Target, a DsrE family protein from Acidithiobacillaceae: MQWTVLIRSVAGSESNPVLHALRTAIAALADDIQVKVFFLEAAVEVLRSGAQTAHAVHHDLLAEIRELGGEIHVIVLPNDAGDPFLPGVKIGNMATLVRSMKSSDQVISF

Starting antibody Fv: VH: EVQLVQSGAEVKKPGSSVKVSCKASGGTLSDHAISWVRQAPGQGLEWMGGIVPIYGKINYAQKFQGRVTITADESTSTAYMELSSLRSEDTAVYYCARGDPDISEFEIWGQGTLVTVSS VL: NFMLTQPHSVSESPGKTVTISCTRSSGSIIDSFVYWYQQRPGSAPTTVIYRNKFRSSGVPDRFSGSIDSSSNSASLTISGLKTEDEADYYCQSSDSNTDDVVFGGGTKLTVL

Here is the predicted structure of the unmutated complex.
């Protein structure tokens, strides 16, 4: 069984959808569900290597996801000029996302 | 079910080249990573390089840079590995393996091709 | 790149449990996934564990994979050992920056 988890929202809002998405991924991985997590749009800034101080809790959860065998993907425009992403993050495109969605039993957006 | 079928065993002289083929049957190569791994007699597995055709990406292990050429023919679903300037220490079984194009994994292995280099 | 270090050989009796370690020399074990391959004499390798802990299709649940970040290592654990488990076992990971593949040296498992 496989899930695709999409994360588009800005980190740090009152509802904190990034945190909930990461915790959902961890719970699924602990139940032996394969999980591919995709960061899009504003959410990609959580994954920047220079964001460690601002997003320490998210980075800890990302490390746990990787330990449990979860994949972390990011989709950016071809001319992305921001800081490099964390180790273990795979840079993909919309084709990567579509392949993941086609092979998944669930697609969950946050 | 996809299988990787490799070309037959070869005997080569030092200084020559060998080209091993790896054909995917029941599937395609274009959206997968194809790697080449060799194993000398009584030794462990050694990665030589790989190709991801959908991304136009080819990587070679540093040890083989300059001697190995990896190609793919998507129309025949066949990958190739050519090793030049052969030496006796290149005697090994050569495997191809197919995996996900976005991560370095091997899901399916070919049967192996024995290449013997002797004078 | 980094190295993956495995014990050269391990042995244990049928019905018992064995653990094969795989220690990464530099960088973090969690930067890339760890894979485990089984190879019987004269045969091609087959995948047993992928992405740290997932079993390949047809692999019994007595095979398990795990990661220990504090020792910078991965482990393959085989419980309820059977004589058909005799094989060479290789761990594999990759460099997260270059995608270069790194194999461990292999472990010969003997079931006495």
């Amino acid at each position: 069984m496989q899930w695709t988890v999409l994360i588009r929202s800005v980190a740090g809002s009152e509802s904190n959808p990034v945190l909930h998405a990461l915790r959902t991924a961890i719970a699924a991985l602990a139940d032996d569900i394969q999980v591919k997590v995709f960061f899009l749009e504003a959410a990609v800034e959580v994954l920047r290597s220079g964001a460690q101080t601002a997003h320490a809790v998210h980075h800890d959860l990302l490390a746990e996801i990787r330990e449990l065998g979860g994949e972390i993907h990011v989709i950016v425009l071809p001319n992305d000029a921001g800081d490099p992403f964390l180790p273990g993050v795979k840079i993909g495109n919309m084709a990567t996302l579509v392949r993941s969605m086609k092979s998944s039993d669930q697609v969950i957006s946050f | 079910e996809v299988q990787l079928v490799q070309s037959g065993a070869e005997v080569k002289k030092p200084g020559s080249s060998v080209k091993v083929s790896c054909k995917a049957s029941g599937g395609t190569l274009s959206d997968h990573a194809i790697s080449w791994v060799r194993q000398a007699p009584g030794q462990g597995l050694e990665w030589m390089g790989g190709i991801v055709p959908i991304y136009g990406k080819i990587n070679y292990a540093q040890k083989f840079q300059g001697r190995v050429t990896i190609t793919a023919d998507e129309s025949t679903s066949t990958a190739y590995m050519e090793l030049s300037s052969l030496r006796s220490e290149d005697t090994a079984v050569y495997y191809c393996a197919r995996g996900d194009p976005d991560i370095s994994e091997f899901e399916i292995w070919g049967q192996g091709t024995l290449v013997t280099v002797s004078s | 790149n980094f190295m993956l270090t495995q014990p050269h050989s391990v042995s244990e009796s049928p019905g018992k449990t064995v653990t094969i370690s795989c220690t990464r020399s530099s960088g973090s074990i969690i930067d890339s996934f760890v894979y485990w391959y089984q190879q019987r004499p004269g045969s091609a390798p087959t995948t047993v564990i992928y992405r740290n802990k997932f079993r390949s299709s047809g692999v019994p649940d007595r095979f398990s994979g795990s990661i220990d970040s504090s020792s910078n290592s991965a482990s393959l654990t085989i419980s309820g050992l059977k004589t058909e488990d005799e094989a060479d076992y290789y761990c594999q990971s990759s460099d997260s920056n270059t995608d270069d593949v790194v194999f461990g040296g292999g472990t010969k498992l003997t079931v006495l």

The site includes the target's helical Ala63 and Arg66 to Leu68, the Gly69–Gly70 loop and strand residue Glu71. Leu29, Asp32 to Gln34, His73, Pro87, Gly88, Lys90 and Arg99 also contribute.

Numbering is sequential along each chain, and residues without a heavy-chain or light-chain label belong to the target. All structures and outcomes here are computed predictions, not laboratory measurements.

## Design 1

What does heavy-chain Ala33Gly / light-chain Lys53Arg do?

Prediction: A predicted loss, so the starting antibody remains the parent sequence. Light-chain Lys53 forms a salt bridge with target Asp32, hydrogen-bonds to the Leu29 backbone and rests against Leu68. Heavy-chain Ala33 has no lasting contact. Arginine may fit poorly, or glycine may loosen its loop, but the variant cannot be placed reliably.

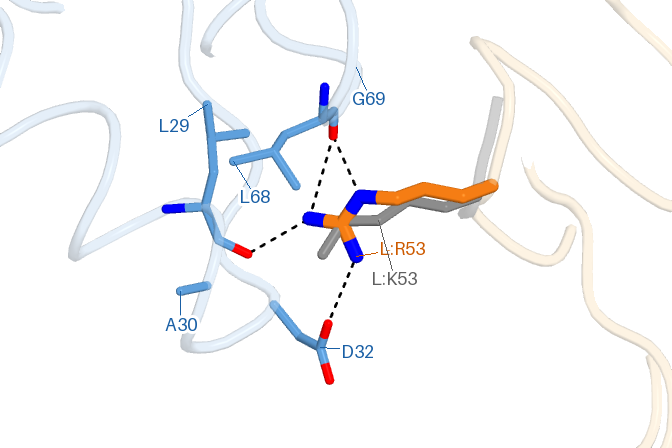
Light-chain Lys53Arg, old side chain gray and new orange, with target Leu29, Asp32 and Leu68 in blue. These views use one predicted model apiece and draw its polar contacts as dashes; a bond that most other predictions lack is treated as absent in the text.

## Design 2

How does light-chain Phe54Ile/Ser96Tyr fare?

Prediction: Predicted affinity is much lower. Light-chain Phe54 lies against target Ile33, Gln34 and Gly69, while light-chain Ser96 only grazes Pro87 and Gly88. Losing the flat ring or crowding the target loop could be responsible, though the new contacts are uncertain.

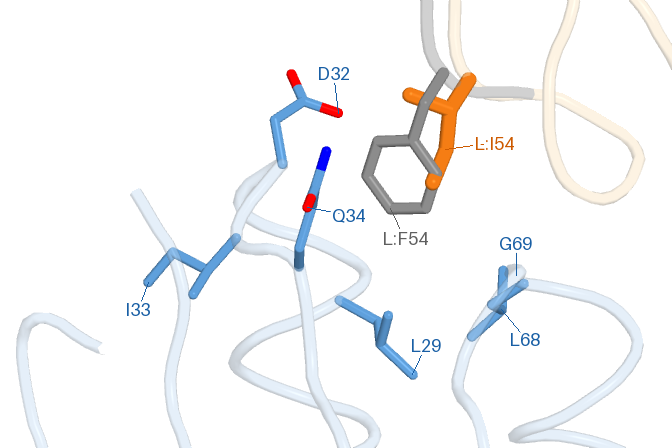
Light-chain Phe54Ile beside target Ile33, Gln34 and Gly69.

## Design 3

What follows from light-chain Asp31Trp/Ser96Asp?

Prediction: A predicted gain, making this the parent sequence. Light-chain Asp31 meets only Pro87, whereas tryptophan spreads across Ala63, Arg66, Pro87 and Gly88, with a backbone hydrogen bond to Arg66. Light-chain Phe33 also gains contact with Arg66, although light-chain Ser69 loses its hydrogen bond to Glu67. Light-chain position 96 remains peripheral, so the broad indole ring is a plausible but unisolated cause.

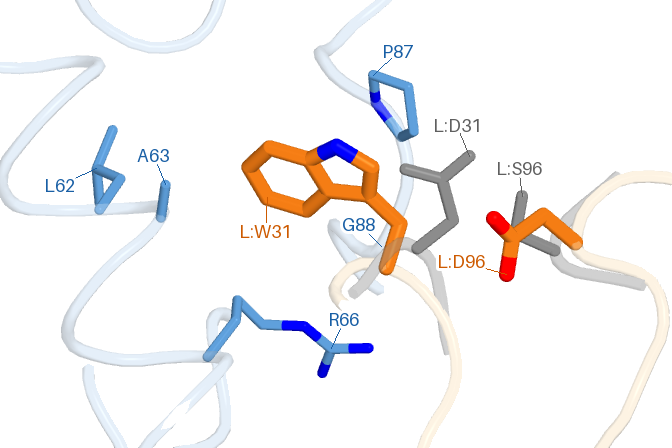
Light-chain Asp31Trp/Ser96Asp with target Ala63, Arg66, Pro87 and Gly88.

## Design 4

What happens with heavy-chain Asp102His / light-chain Lys53Met?

Prediction: The design is predicted to bind far more weakly. Heavy-chain Asp102 pairs with target Arg99, and light-chain Lys53 with Asp32. Largely neutral replacements would forfeit both salt bridges, though no dependable structure confirms this.

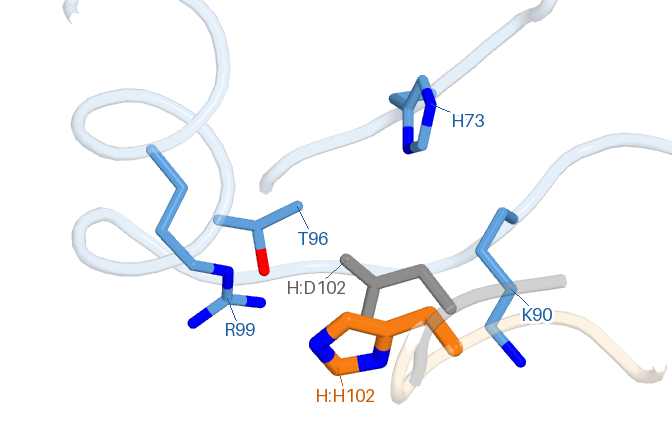
Heavy-chain Asp102His, overlaid on the parent's pose, near target Lys90 and Arg99.

## Design 5

How does light-chain Trp31Asp/Asp96Ala compare with the parent sequence?

Prediction: Predicted affinity is lower. Light-chain Asp31 keeps the backbone hydrogen bond to Arg66 and the Pro87 contact, but no longer covers Ala63, Arg66 or Gly88. Light-chain Ala96 gives up only a faint touch on Pro87. The loss probably reflects less buried surface.

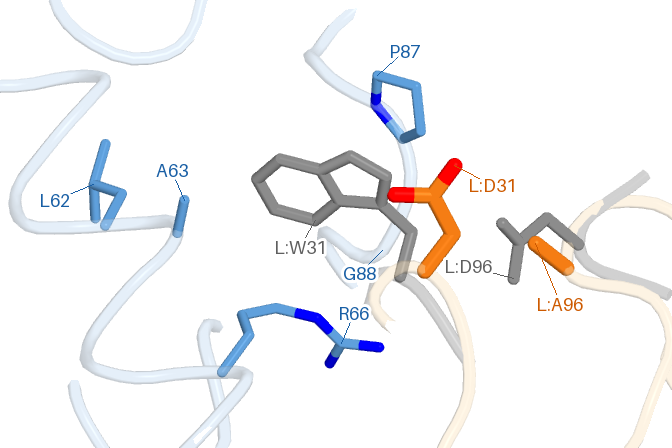
Light-chain Trp31Asp/Asp96Ala with target Ala63, Arg66, Pro87 and Gly88.

## Design 6

What is the effect of light-chain Phe33Ile/Arg51Tyr?

Prediction: A large predicted loss. Light-chain Phe33 covers Arg66 and Gly69 to Glu71, where glycines expose backbone to a flat ring. Light-chain Arg51 forms a salt bridge with Glu71 and a hydrogen bond with Gln34. The variant's placement is unresolved, but it lacks both that ring and that charge.

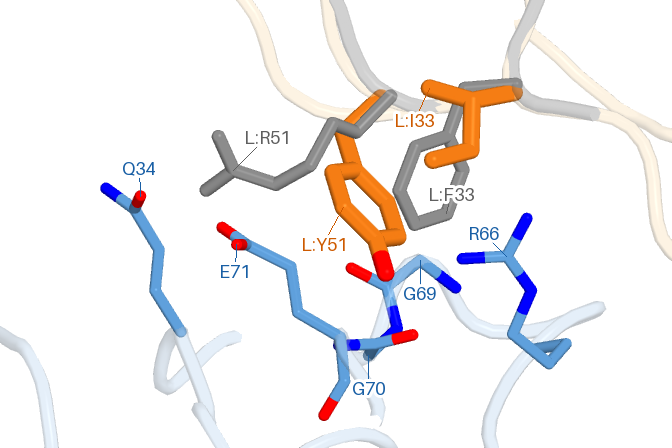
Light-chain Phe33Ile/Arg51Tyr, overlaid on the parent's pose, with target Gln34, Gly69, Gly70 and Glu71.

## Design 7

Where does heavy-chain Asp102Trp / light-chain Ile30Gly lead?

Prediction: To a predicted loss. Heavy-chain position 102 trades its Arg99 salt bridge and Lys90 contact for packing against His73 and Thr96. Light-chain Gly30 replaces glancing contacts with a backbone hydrogen bond to Arg66, while light-chain Trp31 leaves Ala63. The new contacts apparently do not compensate.

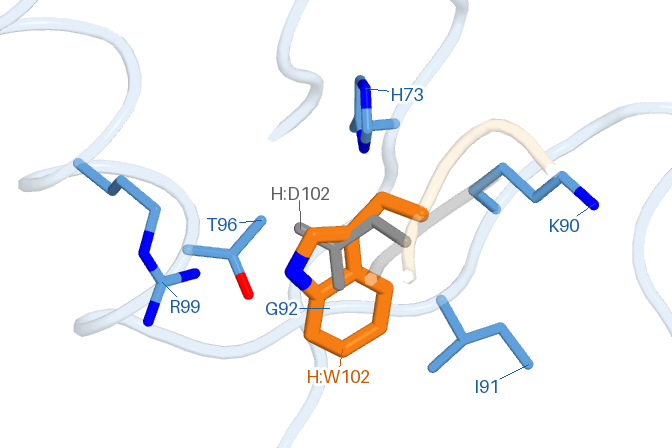
Heavy-chain Asp102Trp among target His73, Lys90, Thr96 and Arg99.

## Design 8

What does heavy-chain Ile103Asn / light-chain Ser28Asn do?

Prediction: This design is predicted to bind more tightly and becomes the parent sequence. Heavy-chain Ile103 scarcely reaches target Glu71, whereas asparagine hydrogen-bonds to it, an amide being a natural partner for a carboxylate. Light-chain position 28 has no persistent contact before or after, but nearby light-chain Ile30 gains a backbone hydrogen bond to Arg66. Either mutation could contribute.

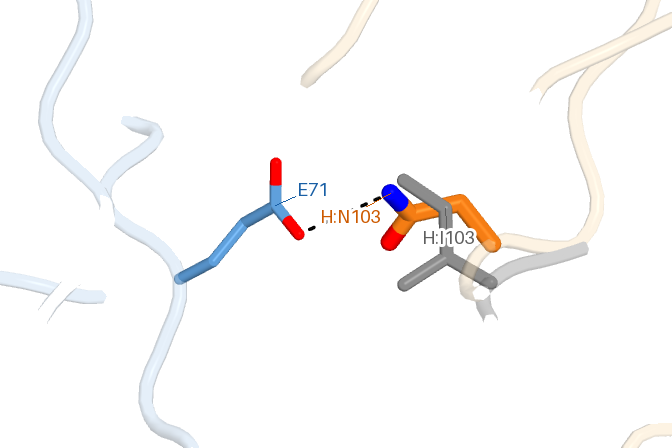
Heavy-chain Ile103Asn beside target Glu71.

## Design 9

How does light-chain Lys53Arg/Phe54Lys fare?

Prediction: Predicted affinity is far lower. Light-chain Arg53 keeps the charge yet loses the bonds to Asp32 and Leu29, suggesting that shape matters too. Light-chain Lys54 touches only Gly69, where the ring also covers Asp32 to Gln34. Light-chain Arg51 loses its Gln34 hydrogen bond as well.

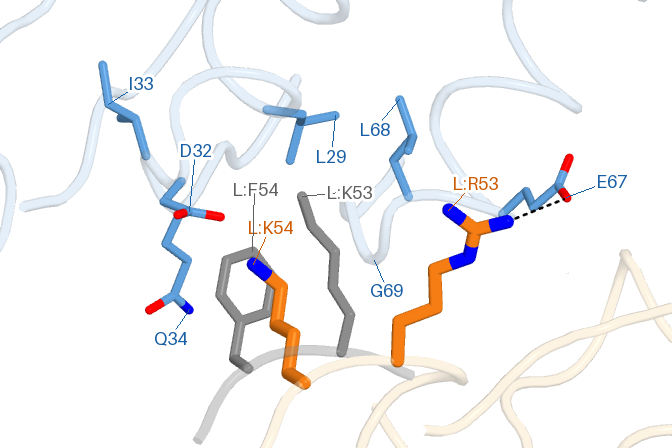
Light-chain Lys53Arg/Phe54Lys with target Leu29, Asp32, Gln34 and Gly69.

## Design 10

What comes of light-chain Phe33Met/Asn52Asp?

Prediction: A large predicted loss, with no trustworthy placement to explain it. Light-chain Asn52 hydrogen-bonds to the backbone of Arg66 and Glu67. Aspartate's side chain cannot donate such bonds and would bring negative charge near Glu67. Light-chain Met33 may also cover the glycine loop less well than a ring.

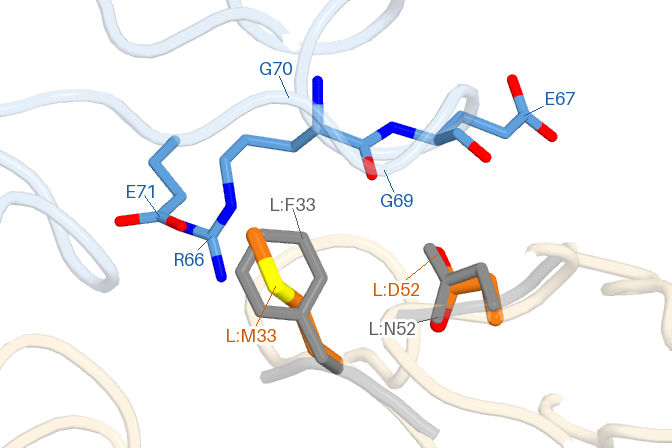
Light-chain Phe33Met/Asn52Asp with target Arg66, Glu67, Gly69 and Gly70.

## Design 11

What happens with heavy-chain Asn103Ile / light-chain Trp31Glu?

Prediction: It is predicted to bind much more weakly. Heavy-chain Ile103 rests against Glu71 without the hydrogen bond. Light-chain Glu31 retains the Arg66 backbone bond and Pro87 contact but loses packing against Arg66 and Gly88. Features of both earlier gains disappear together, which may explain the size of the drop.

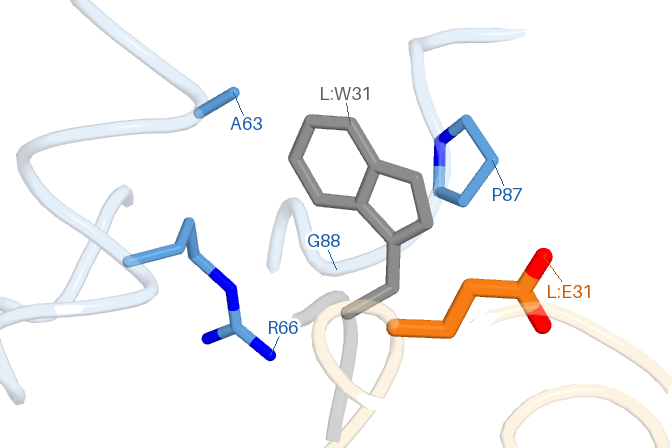
Light-chain Trp31Glu near target Arg66, Pro87 and Gly88.

## Design 12

What follows from heavy-chain Tyr55Pro / light-chain Phe54Leu?

Prediction: Predicted affinity is much lower. Heavy-chain Tyr55 lies against Arg99 and hydrogen-bonds to it, and proline does neither. Light-chain Leu54 merely brushes Gln34, Leu68 and Gly69, hinting that hydrophobicity alone cannot replace the ring. Light-chain Lys53 also loses its bond to Leu29.

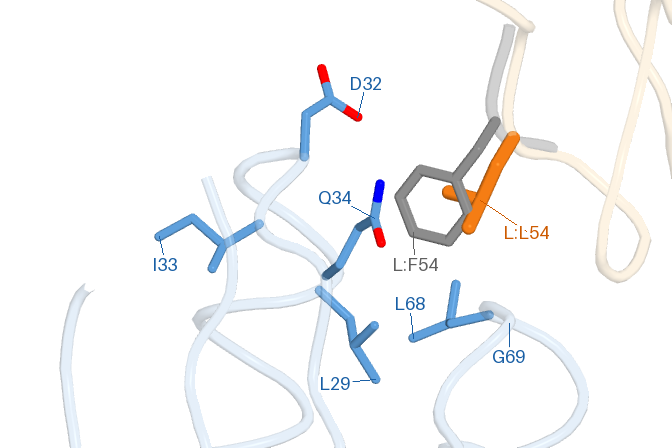
Light-chain Phe54Leu beside target Gln34, Leu68 and Gly69.

## Design 13

How does light-chain Trp31Glu/Phe33Thr compare with the parent sequence?

Prediction: A predicted loss. Light-chain Glu31 again covers less than tryptophan, and the small light-chain Thr33 makes no sustained contact. The salt bridge from light-chain Asp99 to Lys90 also goes. A new backbone hydrogen bond between heavy-chain Asp102 and Lys90 seems insufficient to offset this.

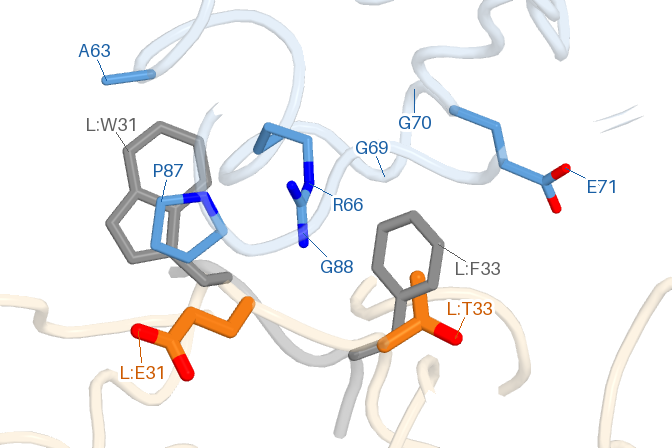
Light-chain Trp31Glu/Phe33Thr with target Arg66, Gly69, Gly70 and Pro87.

## Design 14

What is the effect of heavy-chain Ile54Val / light-chain Phe54Arg?

Prediction: The design is predicted to bind more weakly. Heavy-chain position 54 skims Arg99 either way. Light-chain Arg54 keeps Gln34 and bonds to the Leu68 backbone, but abandons Asp32, Ile33 and Gly69. Light-chain Lys53 gains a salt bridge with Glu67 and loses its Leu29 bond. These polar additions appear not to repay the lost packing.

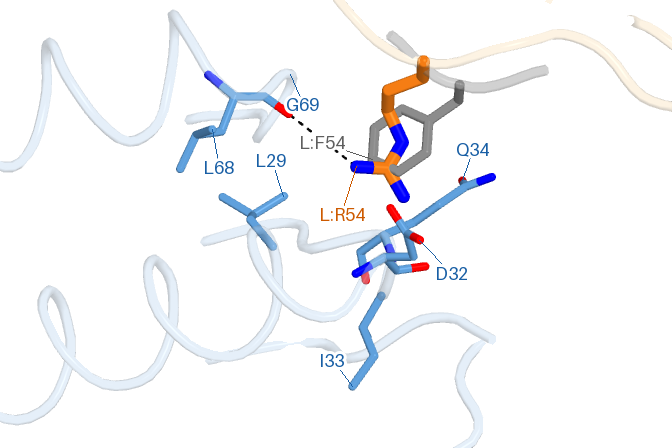
Light-chain Phe54Arg with target Asp32, Ile33, Gln34 and Leu68.

## Design 15

What does light-chain Lys53Ile/Phe54Gln do?

Prediction: It brings a large predicted loss. Light-chain Ile53 still meets Leu68 but lacks the amine that suits Asp32 and the Leu29 backbone. Light-chain Gln54 exchanges the ring's packing for a hydrogen bond to the Leu68 backbone. Hydrogen bonds from heavy-chain Tyr55 to Arg99 and light-chain Asn52 to Glu67 also vanish, suggesting a wider disturbance.

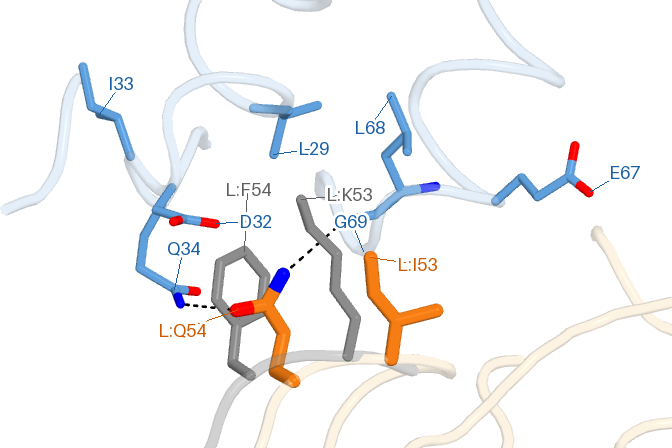
Light-chain Lys53Ile/Phe54Gln with target Leu29, Asp32, Gln34 and Leu68.

## The best design

Design 8 is best overall, carrying light-chain Ser28Asn/Asp31Trp/Ser96Asp and heavy-chain Ile103Asn. Its predicted affinity is far higher than the starting antibody's, and its interface is modelled with moderate confidence.

Final sequence: VH: EVQLVQSGAEVKKPGSSVKVSCKASGGTLSDHAISWVRQAPGQGLEWMGGIVPIYGKINYAQKFQGRVTITADESTSTAYMELSSLRSEDTAVYYCARGDPDNSEFEIWGQGTLVTVSS VL: NFMLTQPHSVSESPGKTVTISCTRSSGNIIWSFVYWYQQRPGSAPTTVIYRNKFRSSGVPDRFSGSIDSSSNSASLTISGLKTEDEADYYCQSSDDNTDDVVFGGGTKLTVL

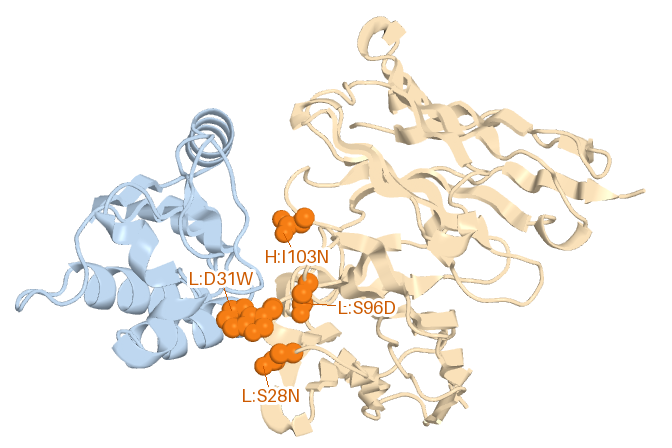
The final complex, target pale blue and binder pale orange, with side chains changed from the start as orange spheres.

## What does this target want from a binder?

The predictions favor light-chain aromatics: tryptophan at 31 over target Arg66, Pro87 and Gly88, phenylalanine at 33 over the glycine loop, and phenylalanine at 54 across Asp32 to Gln34.

They also favor well-fitted polar partners. Light-chain Lys53 meets Asp32, light-chain Asn52 bonds to the helix backbone, and light-chain Arg51 and heavy-chain Asn103 share Glu71. Light-chain Asp99 pairs with Lys90, and heavy-chain Tyr55 with Arg99. Heavy-chain Asp102 is retained too, although in the final model it rests on His73 without its earlier salt bridge.

The predictions argue against replacing those rings with aliphatic or polar side chains, removing paired charges or hydrogen-bond donors, and treating arginine as equivalent to light-chain Lys53. Because every design changes two residues, each positional preference remains an inference.